# Shaping a nanobody against a GreA/GreB transcription elongation factor

The starting design is a nanobody lying across helices of its target, a Flavobacterium protein annotated as transcription elongation factor GreA/GreB, C-terminal.

Starting nanobody: DVQLQASGGGSVQAGGSLRLSCVASQNVFPDALNGWYRQVPGSQRERVALIVDKHPVYAGSVEGRFTISRDNAKNSIYLQMNNLKPEDSAVYYCRAIKKKTYWGQGTQVTVSS

Target: MRRQSIIEAVIDKQKEFLKTLVKSVSQYKVASDIDEDDTIDPEDFSHQTEAKEMQLRLEEHLKEEEIKLSKLEKSIDNEKLLRIIISDKTILLLGISIPKFEIDSKICIGISETAPIFQKINSLTIGDEFRILQSDEKVLSIL

Backbone model:
Amino acid sequence: MRRQSIIEAVIDKQKEFLKTLVKSVSQYKVASDIDEDDTIDPEDFSHQTEAKEMQLRLEEHLKEEEIKLSKLEKSIDNEKLLRIIISDKTILLLGISIPKFEIDSKICIGISETAPIFQKINSLTIGDEFRILQSDEKVLSIL
Amino acid sequence: DVQLQASGGGSVQAGGSLRLSCVASQNVFPDALNGWYRQVPGSQRERVALIVDKHPVYAGSVEGRFTISRDNAKNSIYLQMNNLKPEDSAVYYCRAIKKKTYWGQGTQVTVSS
């Protein structure tokens, strides 16, 4: 399993997520706008306010996910930006928070530098044992 | 490989309009995440507008003034910029995210007061 193919799979997943976020932001923007021709109803005003709050939260999320995509793209040629640990059942990306998904029958997980488990996982070497996702794992390779 | 060519920049007075164009050498824009970014010297490149299918997203600073669109027949995306302000002055870059990420070379927009 090669570093570049793992990162490309994560990039592909991230691109699809970004498209979903853009559509969601756009849809909540439409729901948040007040139609000048309608009579103002308190429940309509409440729904518009909730949609605006969701739009703003999703816009922040979109910005974060764009930064993650840029980091992933730069990390193909820079191992210091993103370290990869492969175990029996997992692929761990150190330095980025990515929701779990499956690559080649392994569960791929991103662990941000601020996650409580980051320092423990970052200190592992080949042959070390660790526990993640209620599974006992052994480090097979570090990329 | 796909190349993006940005054009349509220039100098205008505040309150004026410009339309930026980005032409792709191949049909890349359908089903892609497309957008416009801008950069002032000494600053990071910032998002101006994105579009997926018919779903646009705009930066708050340009909402209501700028419109992103796509013309698949011309392998192009556009940025219609109305009511331009001096703070809109920047180099504008188009981007398409598909299997690869493609960037245009940029086009200068200068808005004088």

Every structure and every verdict on binding here comes from computation, with nothing measured. Numbering runs sequentially along each chain, without an antibody scheme.

The binder's CDR1 loop meets target Leu18 and Lys19, CDR2 gathers around target Val22, and CDR3 reaches target Lys15 and Glu73. Salt bridges join binder Asp53 to target Lys23, binder Glu63 to target Lys29, and binder Arg47 and Arg95 to target Glu66. Each mutant is made from, and compared with, the baseline: the best design so far.

## Aspartate 53 to tyrosine, arginine 95 to tyrosine

Problem: Can aromatic rings stand in for charges in CDR2 and CDR3?

Solution: Predicted affinity decreases sharply. The original residues form salt bridges with target Lys23 and Glu66, respectively, which neutral tyrosines cannot reproduce. That loss or the added bulk may be responsible, but the mutant cannot be placed reliably, so its contacts are unknown.

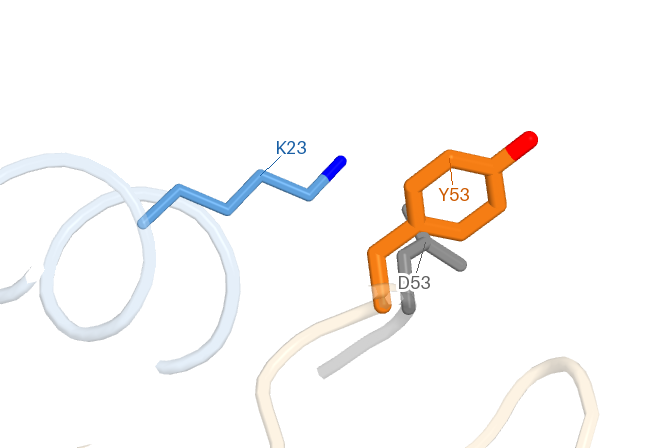
Aspartate 53 to tyrosine is overlaid on the baseline pose near target Lys23, with the old side chain gray, the new orange and target residues blue. Here and below, any dashes link polar atoms that lie close in one sampled model; the text counts only contacts that most of the models share.

## Valine 57 to lysine, arginine 95 to lysine

Problem: What does lysine do at these CDR2 and CDR3 sites?

Solution: The mutant ranks far worse, and its position on the target is uncertain. Binder Val57 rests against target Val22, Val25 and Ser26, a largely nonpolar patch where a charge probably fits poorly. Lys95 stays positive, but may not reach target Glu66 as arginine does.

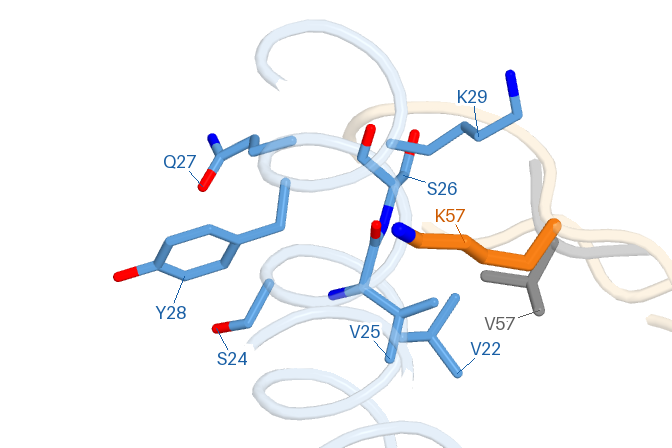
Valine 57 to lysine is overlaid on the baseline pose beside target Val22, Val25 and Ser26.

## Leucine 50 to glycine, lysine 99 to leucine

Problem: What if CDR2 gives up a leucine and CDR3 acquires one?

Solution: This is predicted to be strongly deleterious, and no dependable pose emerges. Glycine removes the side chain that covers target Val22, plausibly leaving a gap. Binder Lys99 has a backbone hydrogen bond with target Lys15, and the effect of replacing it cannot be separated out.

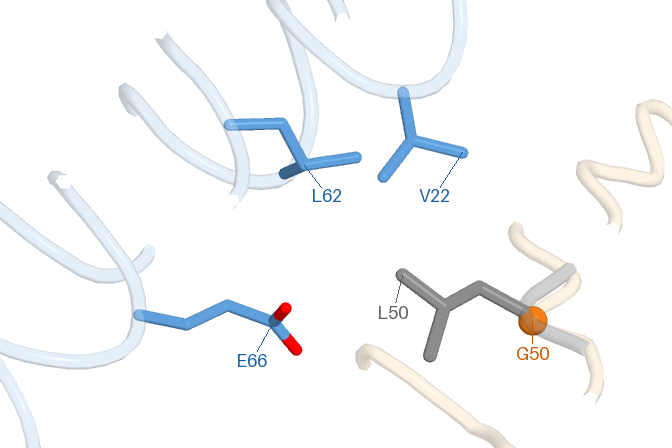
Leucine 50 to glycine is overlaid on the baseline pose near target Val22, Leu62 and Glu66.

## Lysine 99 to serine, lysine 100 to arginine

Problem: How does CDR3 respond when neighboring lysines are replaced?

Solution: Predicted affinity increases, and this mutant becomes the baseline. Before, Lys99 hydrogen-bonds through backbone to target Lys15, which Lys100 only grazes. Now both positions lie against target Glu8, with Arg100 forming a salt bridge.

Elsewhere, binder Arg95 switches from target Glu66 to Glu73, and binder Leu33 gains contact with target Lys19. Target Lys15 trades a backbone hydrogen bond with binder Lys98 for one with Asp31. The benefit may come from this whole rearrangement.

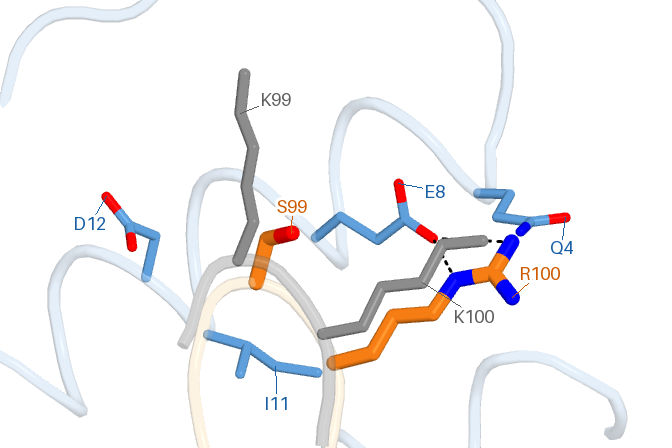
Lysine 99 to serine and lysine 100 to arginine appear near target Glu8, Ile11 and Asp12, with the old binder overlaid on the new pose.

## Alanine 32 to glutamine, proline 56 to asparagine

Problem: Do amide side chains suit these CDR1 and CDR2 positions?

Solution: The pair is expected to hurt. Position 32 only brushes target Lys19 either way. Asn56 loses proline's backbone hydrogen bond to target Ser26, although binder His55 gains a bond there. Binder Asp31, Leu33 and Ser99 lose their newly acquired contacts, suggesting that the cost spreads across the interface.

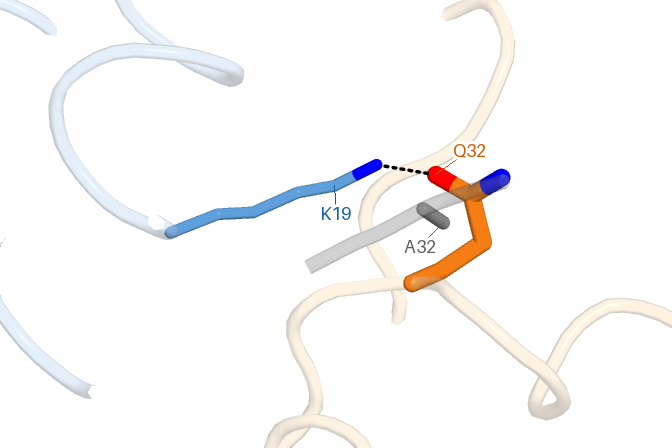
Alanine 32 to glutamine is shown beside target Lys19.

## Valine 52 to tyrosine, isoleucine 97 to tryptophan

Problem: What happens when large rings replace branched side chains in CDR2 and CDR3?

Solution: The mutant is less likely to bind, by the model. Trp97 keeps isoleucine's contacts with target Lys15 and Leu69, adding Leu18 and a hydrogen bond to Glu73. Tyr52, however, holds target Lys19 and Val22 while losing Lys23. Binder Leu50 leaves target Val22, and binder Asp53 loses its salt bridge. Disruption of CDR2 may outweigh the gains.

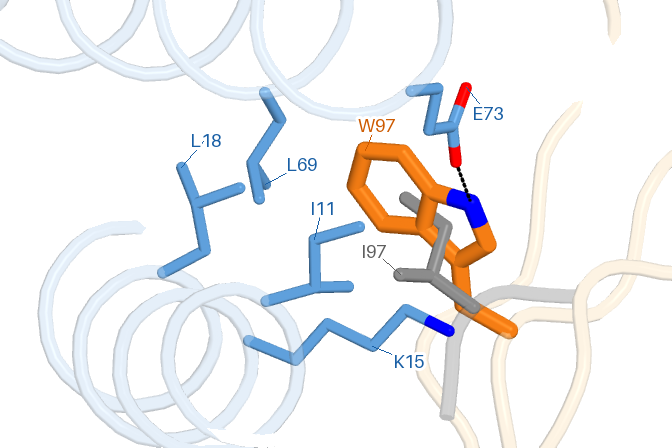
Isoleucine 97 to tryptophan appears among target Lys15, Leu18, Leu69 and Glu73.

## Aspartate 31 to tryptophan, leucine 33 to tyrosine

Problem: How does a more aromatic CDR1 fare?

Solution: It ranks far worse, with no trustworthy placement. In the baseline, Asp31 has backbone hydrogen bonds with target Lys15 and Lys19, while Leu33 nestles against target Leu18 and Lys19. A loop this close to the helix may lack room for the rings.

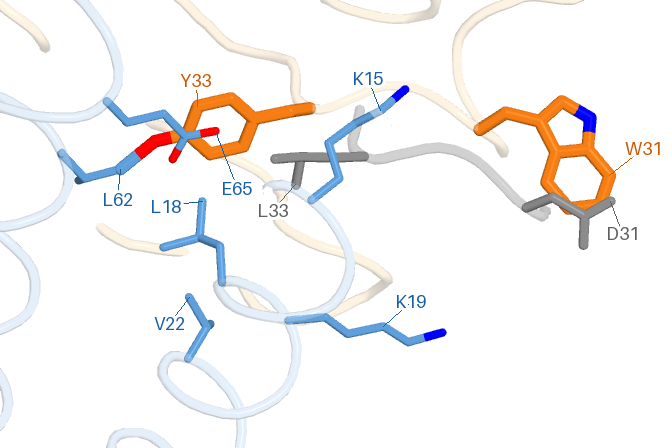
Aspartate 31 to tryptophan and leucine 33 to tyrosine appear near target Lys15, Leu18 and Lys19.

## Leucine 33 to isoleucine, proline 56 to lysine

Problem: What follows from an isomer swap in CDR1 and a new charge in CDR2?

Solution: Predicted affinity decreases. Ile33 retains leucine's contacts with target Leu18 and Lys19, but Lys56 loses the backbone bond to target Ser26. Binder Leu50 and Val52 also lose packing, and Asp31 loses its bond to target Lys15. Either change could be shifting how the loops sit.

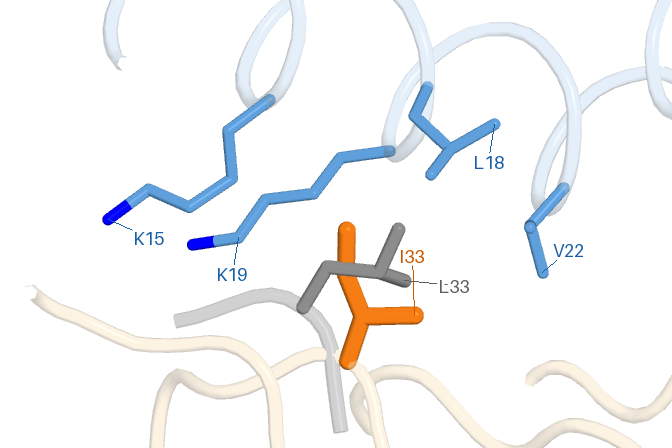
Leucine 33 to isoleucine is shown with target Leu18, Lys19 and Val22.

## Aspartate 31 to proline, leucine 33 to isoleucine

Problem: What if that isoleucine comes with a proline in CDR1?

Solution: The combination is expected to hurt badly, and its pose is unresolved. Proline restricts the backbone and lacks an amide hydrogen, so it could disturb Asp31's bonds to target Lys15 and Lys19. Ile33, replacing the leucine against target Leu18, may share the blame.

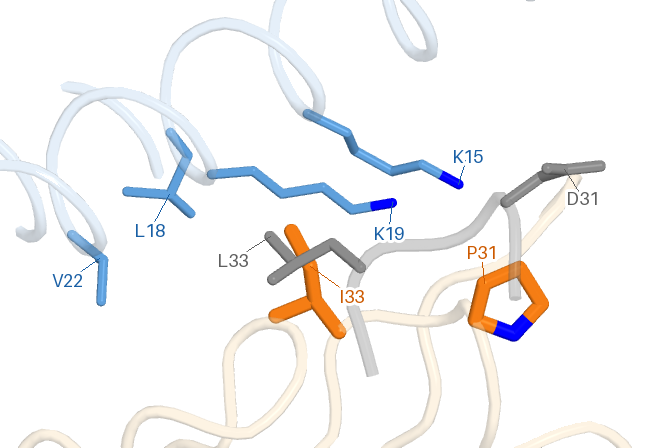
Aspartate 31 to proline and leucine 33 to isoleucine appear beside target Lys15, Leu18 and Lys19.

## Isoleucine 97 to valine, threonine 101 to serine

Problem: Does trimming a carbon from each of these CDR3 residues matter?

Solution: It is predicted to be beneficial, and both changes join the baseline. Val97 keeps the contacts with target Lys15 and Leu69. Ser101 retains threonine's hydrogen bond to target Glu73 and exchanges packing there for a backbone hydrogen bond. Smaller side chains may let the loop settle more comfortably, even though binder Arg100 loses its salt bridge to target Glu8.

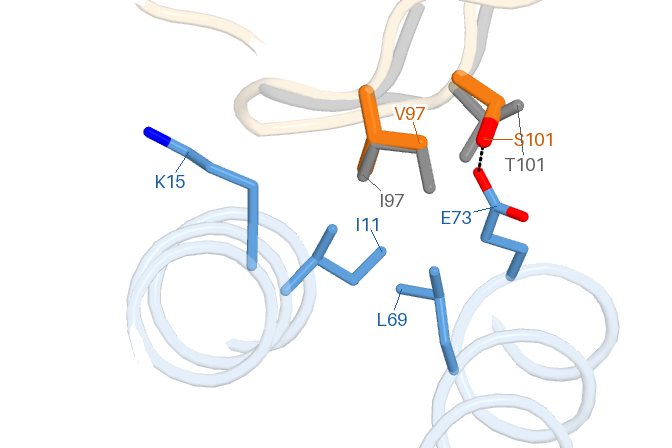
Isoleucine 97 to valine and threonine 101 to serine appear with target Lys15, Leu69 and Glu73.

## Alanine 32 to serine, histidine 55 to tyrosine

Problem: What do new hydroxyl groups bring to CDR1 and CDR2?

Solution: They are predicted to be neutral, so the baseline stays. Tyr55 lies against target Lys23, Ser26 and Gln27 just as histidine does, suggesting that either ring serves. Ser32 remains at the fringe of target Lys19, which loses its backbone bond with binder Asp31.

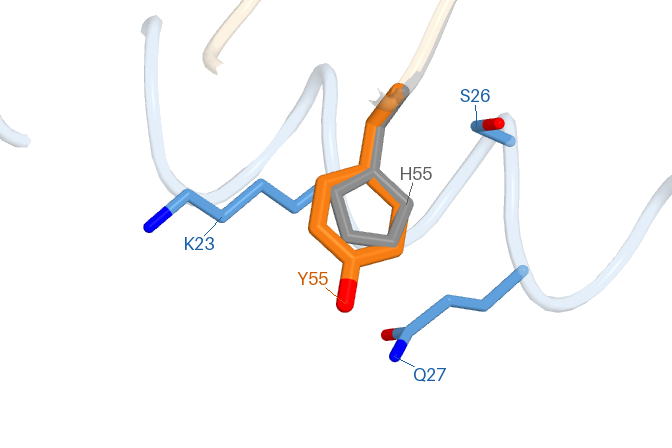
Histidine 55 to tyrosine is shown against target Lys23, Ser26 and Gln27.

## Valine 52 to tryptophan, arginine 100 to valine

Problem: What comes of more bulk in CDR2 and less charge in CDR3?

Solution: The model finds binding far less likely and offers no reliable arrangement. Arg100 only skims target Ile11 and Glu73 in this baseline, whereas Val52 sits among target Lys19, Val22 and Lys23. Crowding by tryptophan therefore seems the likelier cause.

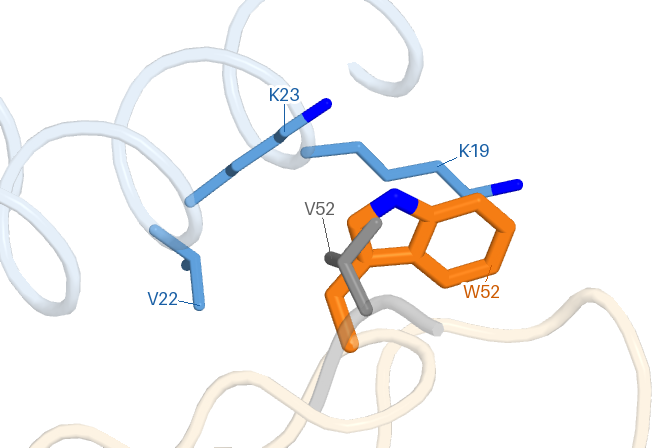
Valine 52 to tryptophan appears among target Lys19, Val22 and Lys23.

## Proline 30 to threonine, alanine 32 to serine

Problem: Do small polar residues in CDR1 alter the prediction?

Solution: The mutant ranks about the same and is not kept. Pro30's faint contact with target Lys19 gives way to no consistent contact, while Ser32 brushes target Lys15 as well as Lys19. Both positions appear peripheral.

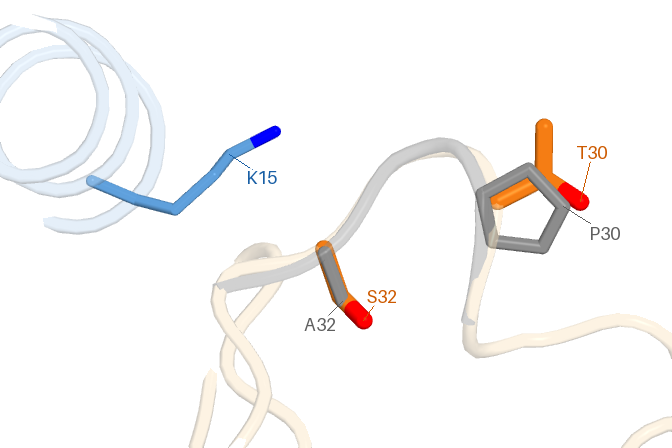
Proline 30 to threonine and alanine 32 to serine are shown with target Lys15.

## Valine 52 to threonine, arginine 100 to lysine

Problem: What if the changes preserve shape in CDR2 and charge in CDR3?

Solution: Predicted affinity holds roughly steady, leaving the baseline in place. Thr52 keeps valine's contacts with target Lys19, Val22 and Lys23, probably because it is similar in size, and position 100 stays marginal. The links from binder Tyr37 to target Glu66 and binder Asp53 to target Lys23 disappear without evident net cost.

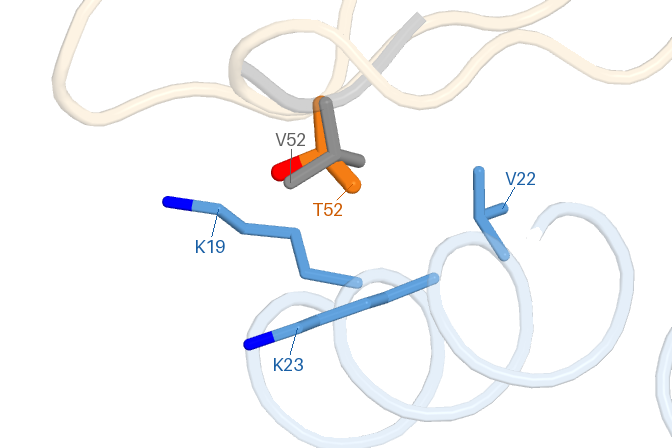
Valine 52 to threonine is shown beside target Lys19, Val22 and Lys23.

## Alanine 32 to serine, lysine 98 to serine

Problem: How does serine perform in CDR1 and CDR3 together?

Solution: The pair is expected neither to help nor to hurt, and is not carried forward. Before and after, position 32 grazes target Lys19, and position 98 grazes target Ile11, Asp12 and Lys15. Binder Arg100 regains its salt bridge to target Glu8, with no apparent reward.

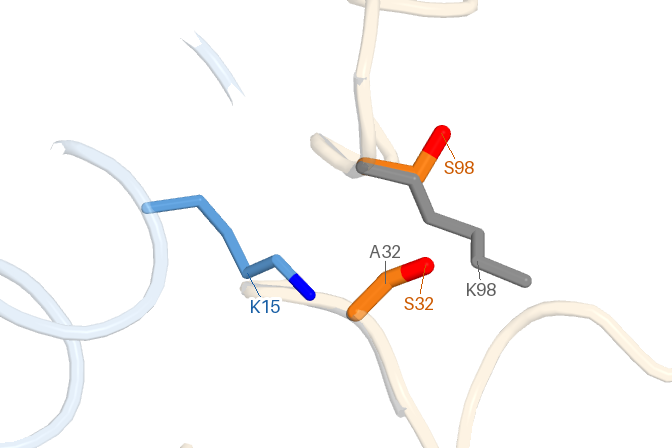
Alanine 32 to serine and lysine 98 to serine appear near target Lys15.

## Proline 56 to alanine, lysine 98 to glycine

Problem: What does extra backbone freedom do to CDR2 and CDR3?

Solution: The predicted effect is neutral, and the baseline stands. Ala56 loses the backbone bond to target Ser26, perhaps offset as binder His55 bonds there and binder Arg100 pairs with target Glu8. Gly98, like the lysine it replaces, hardly meets the target.

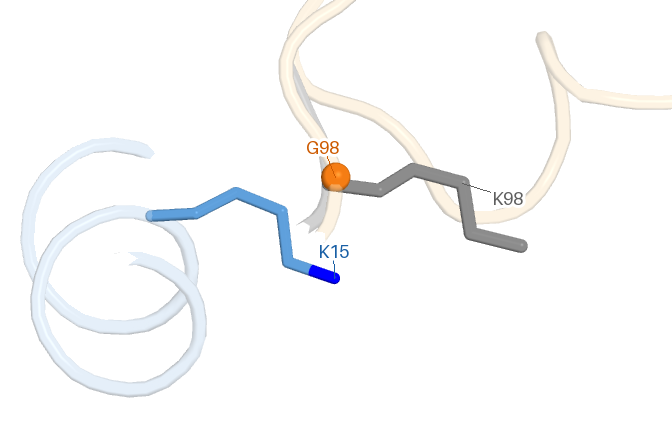
Lysine 98 to glycine is shown near target Lys15.

## Valine 52 to phenylalanine, serine 99 to lysine

Problem: How does a nonpolar ring in CDR2 combine with restoring a CDR3 lysine?

Solution: Predicted affinity decreases steeply. Phe52 keeps target Lys19 and Val22 but loses Lys23, as tyrosine does, and binder Asp53 loses its salt bridge. Lys99 gives up serine's contact with target Glu8, while CDR1 loses some of its hold on target Lys15 and Lys19. Both changes may contribute.

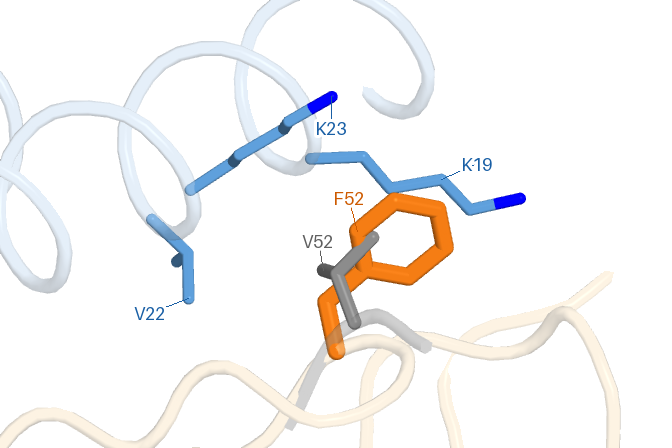
Valine 52 to phenylalanine appears with target Lys19, Val22 and Lys23.

## What this target wants from a binder

The best design ranks far better than the start. It combines lysine 99 to serine and lysine 100 to arginine with isoleucine 97 to valine and threonine 101 to serine. Because these arrive in pairs, no single change can claim the credit.

Final nanobody: DVQLQASGGGSVQAGGSLRLSCVASQNVFPDALNGWYRQVPGSQRERVALIVDKHPVYAGSVEGRFTISRDNAKNSIYLQMNNLKPEDSAVYYCRAVKSRSYWGQGTQVTVSS

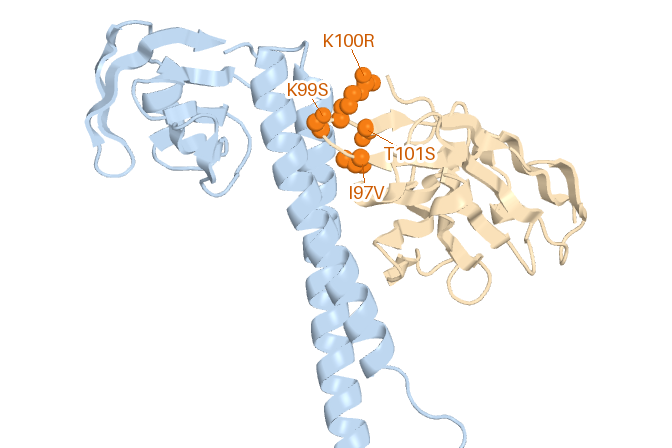
The final complex shows the target in pale blue and the binder in pale orange, with changed side chains as orange spheres.

The predictions favor compact nonpolar side chains along the target helix bearing Leu18, Val22 and Val25, supplied by binder Leu33, Leu50, Val52 and Val57. Threonine appears acceptable at 52, and either histidine or tyrosine at 55. Binder Asp31 adds backbone hydrogen bonds with target Lys15 and Lys19.

In CDR3, the model prefers small residues: Val97 against target Lys15 and Leu69, Ser99 against target Glu8, and Ser101 bonded to target Glu73. Complementary charges surround this packing. Binder Arg47 and Arg95 face target Glu66 and Glu73, while binder Asp53 and Glu63 face target Lys23 and Lys29. Individual salt bridges can nevertheless come and go with little predicted effect, and binder positions 30, 32 and 98 tolerate the small replacements tried.

Judging from paired changes, the predictions argue against aromatic rings at binder position 52, bulky residues at 31 and 33, proline at 31, glycine at 50, lysine at 57, and replacing Arg95. They favor loops that lie close to the helices, with side chains sized to the space available.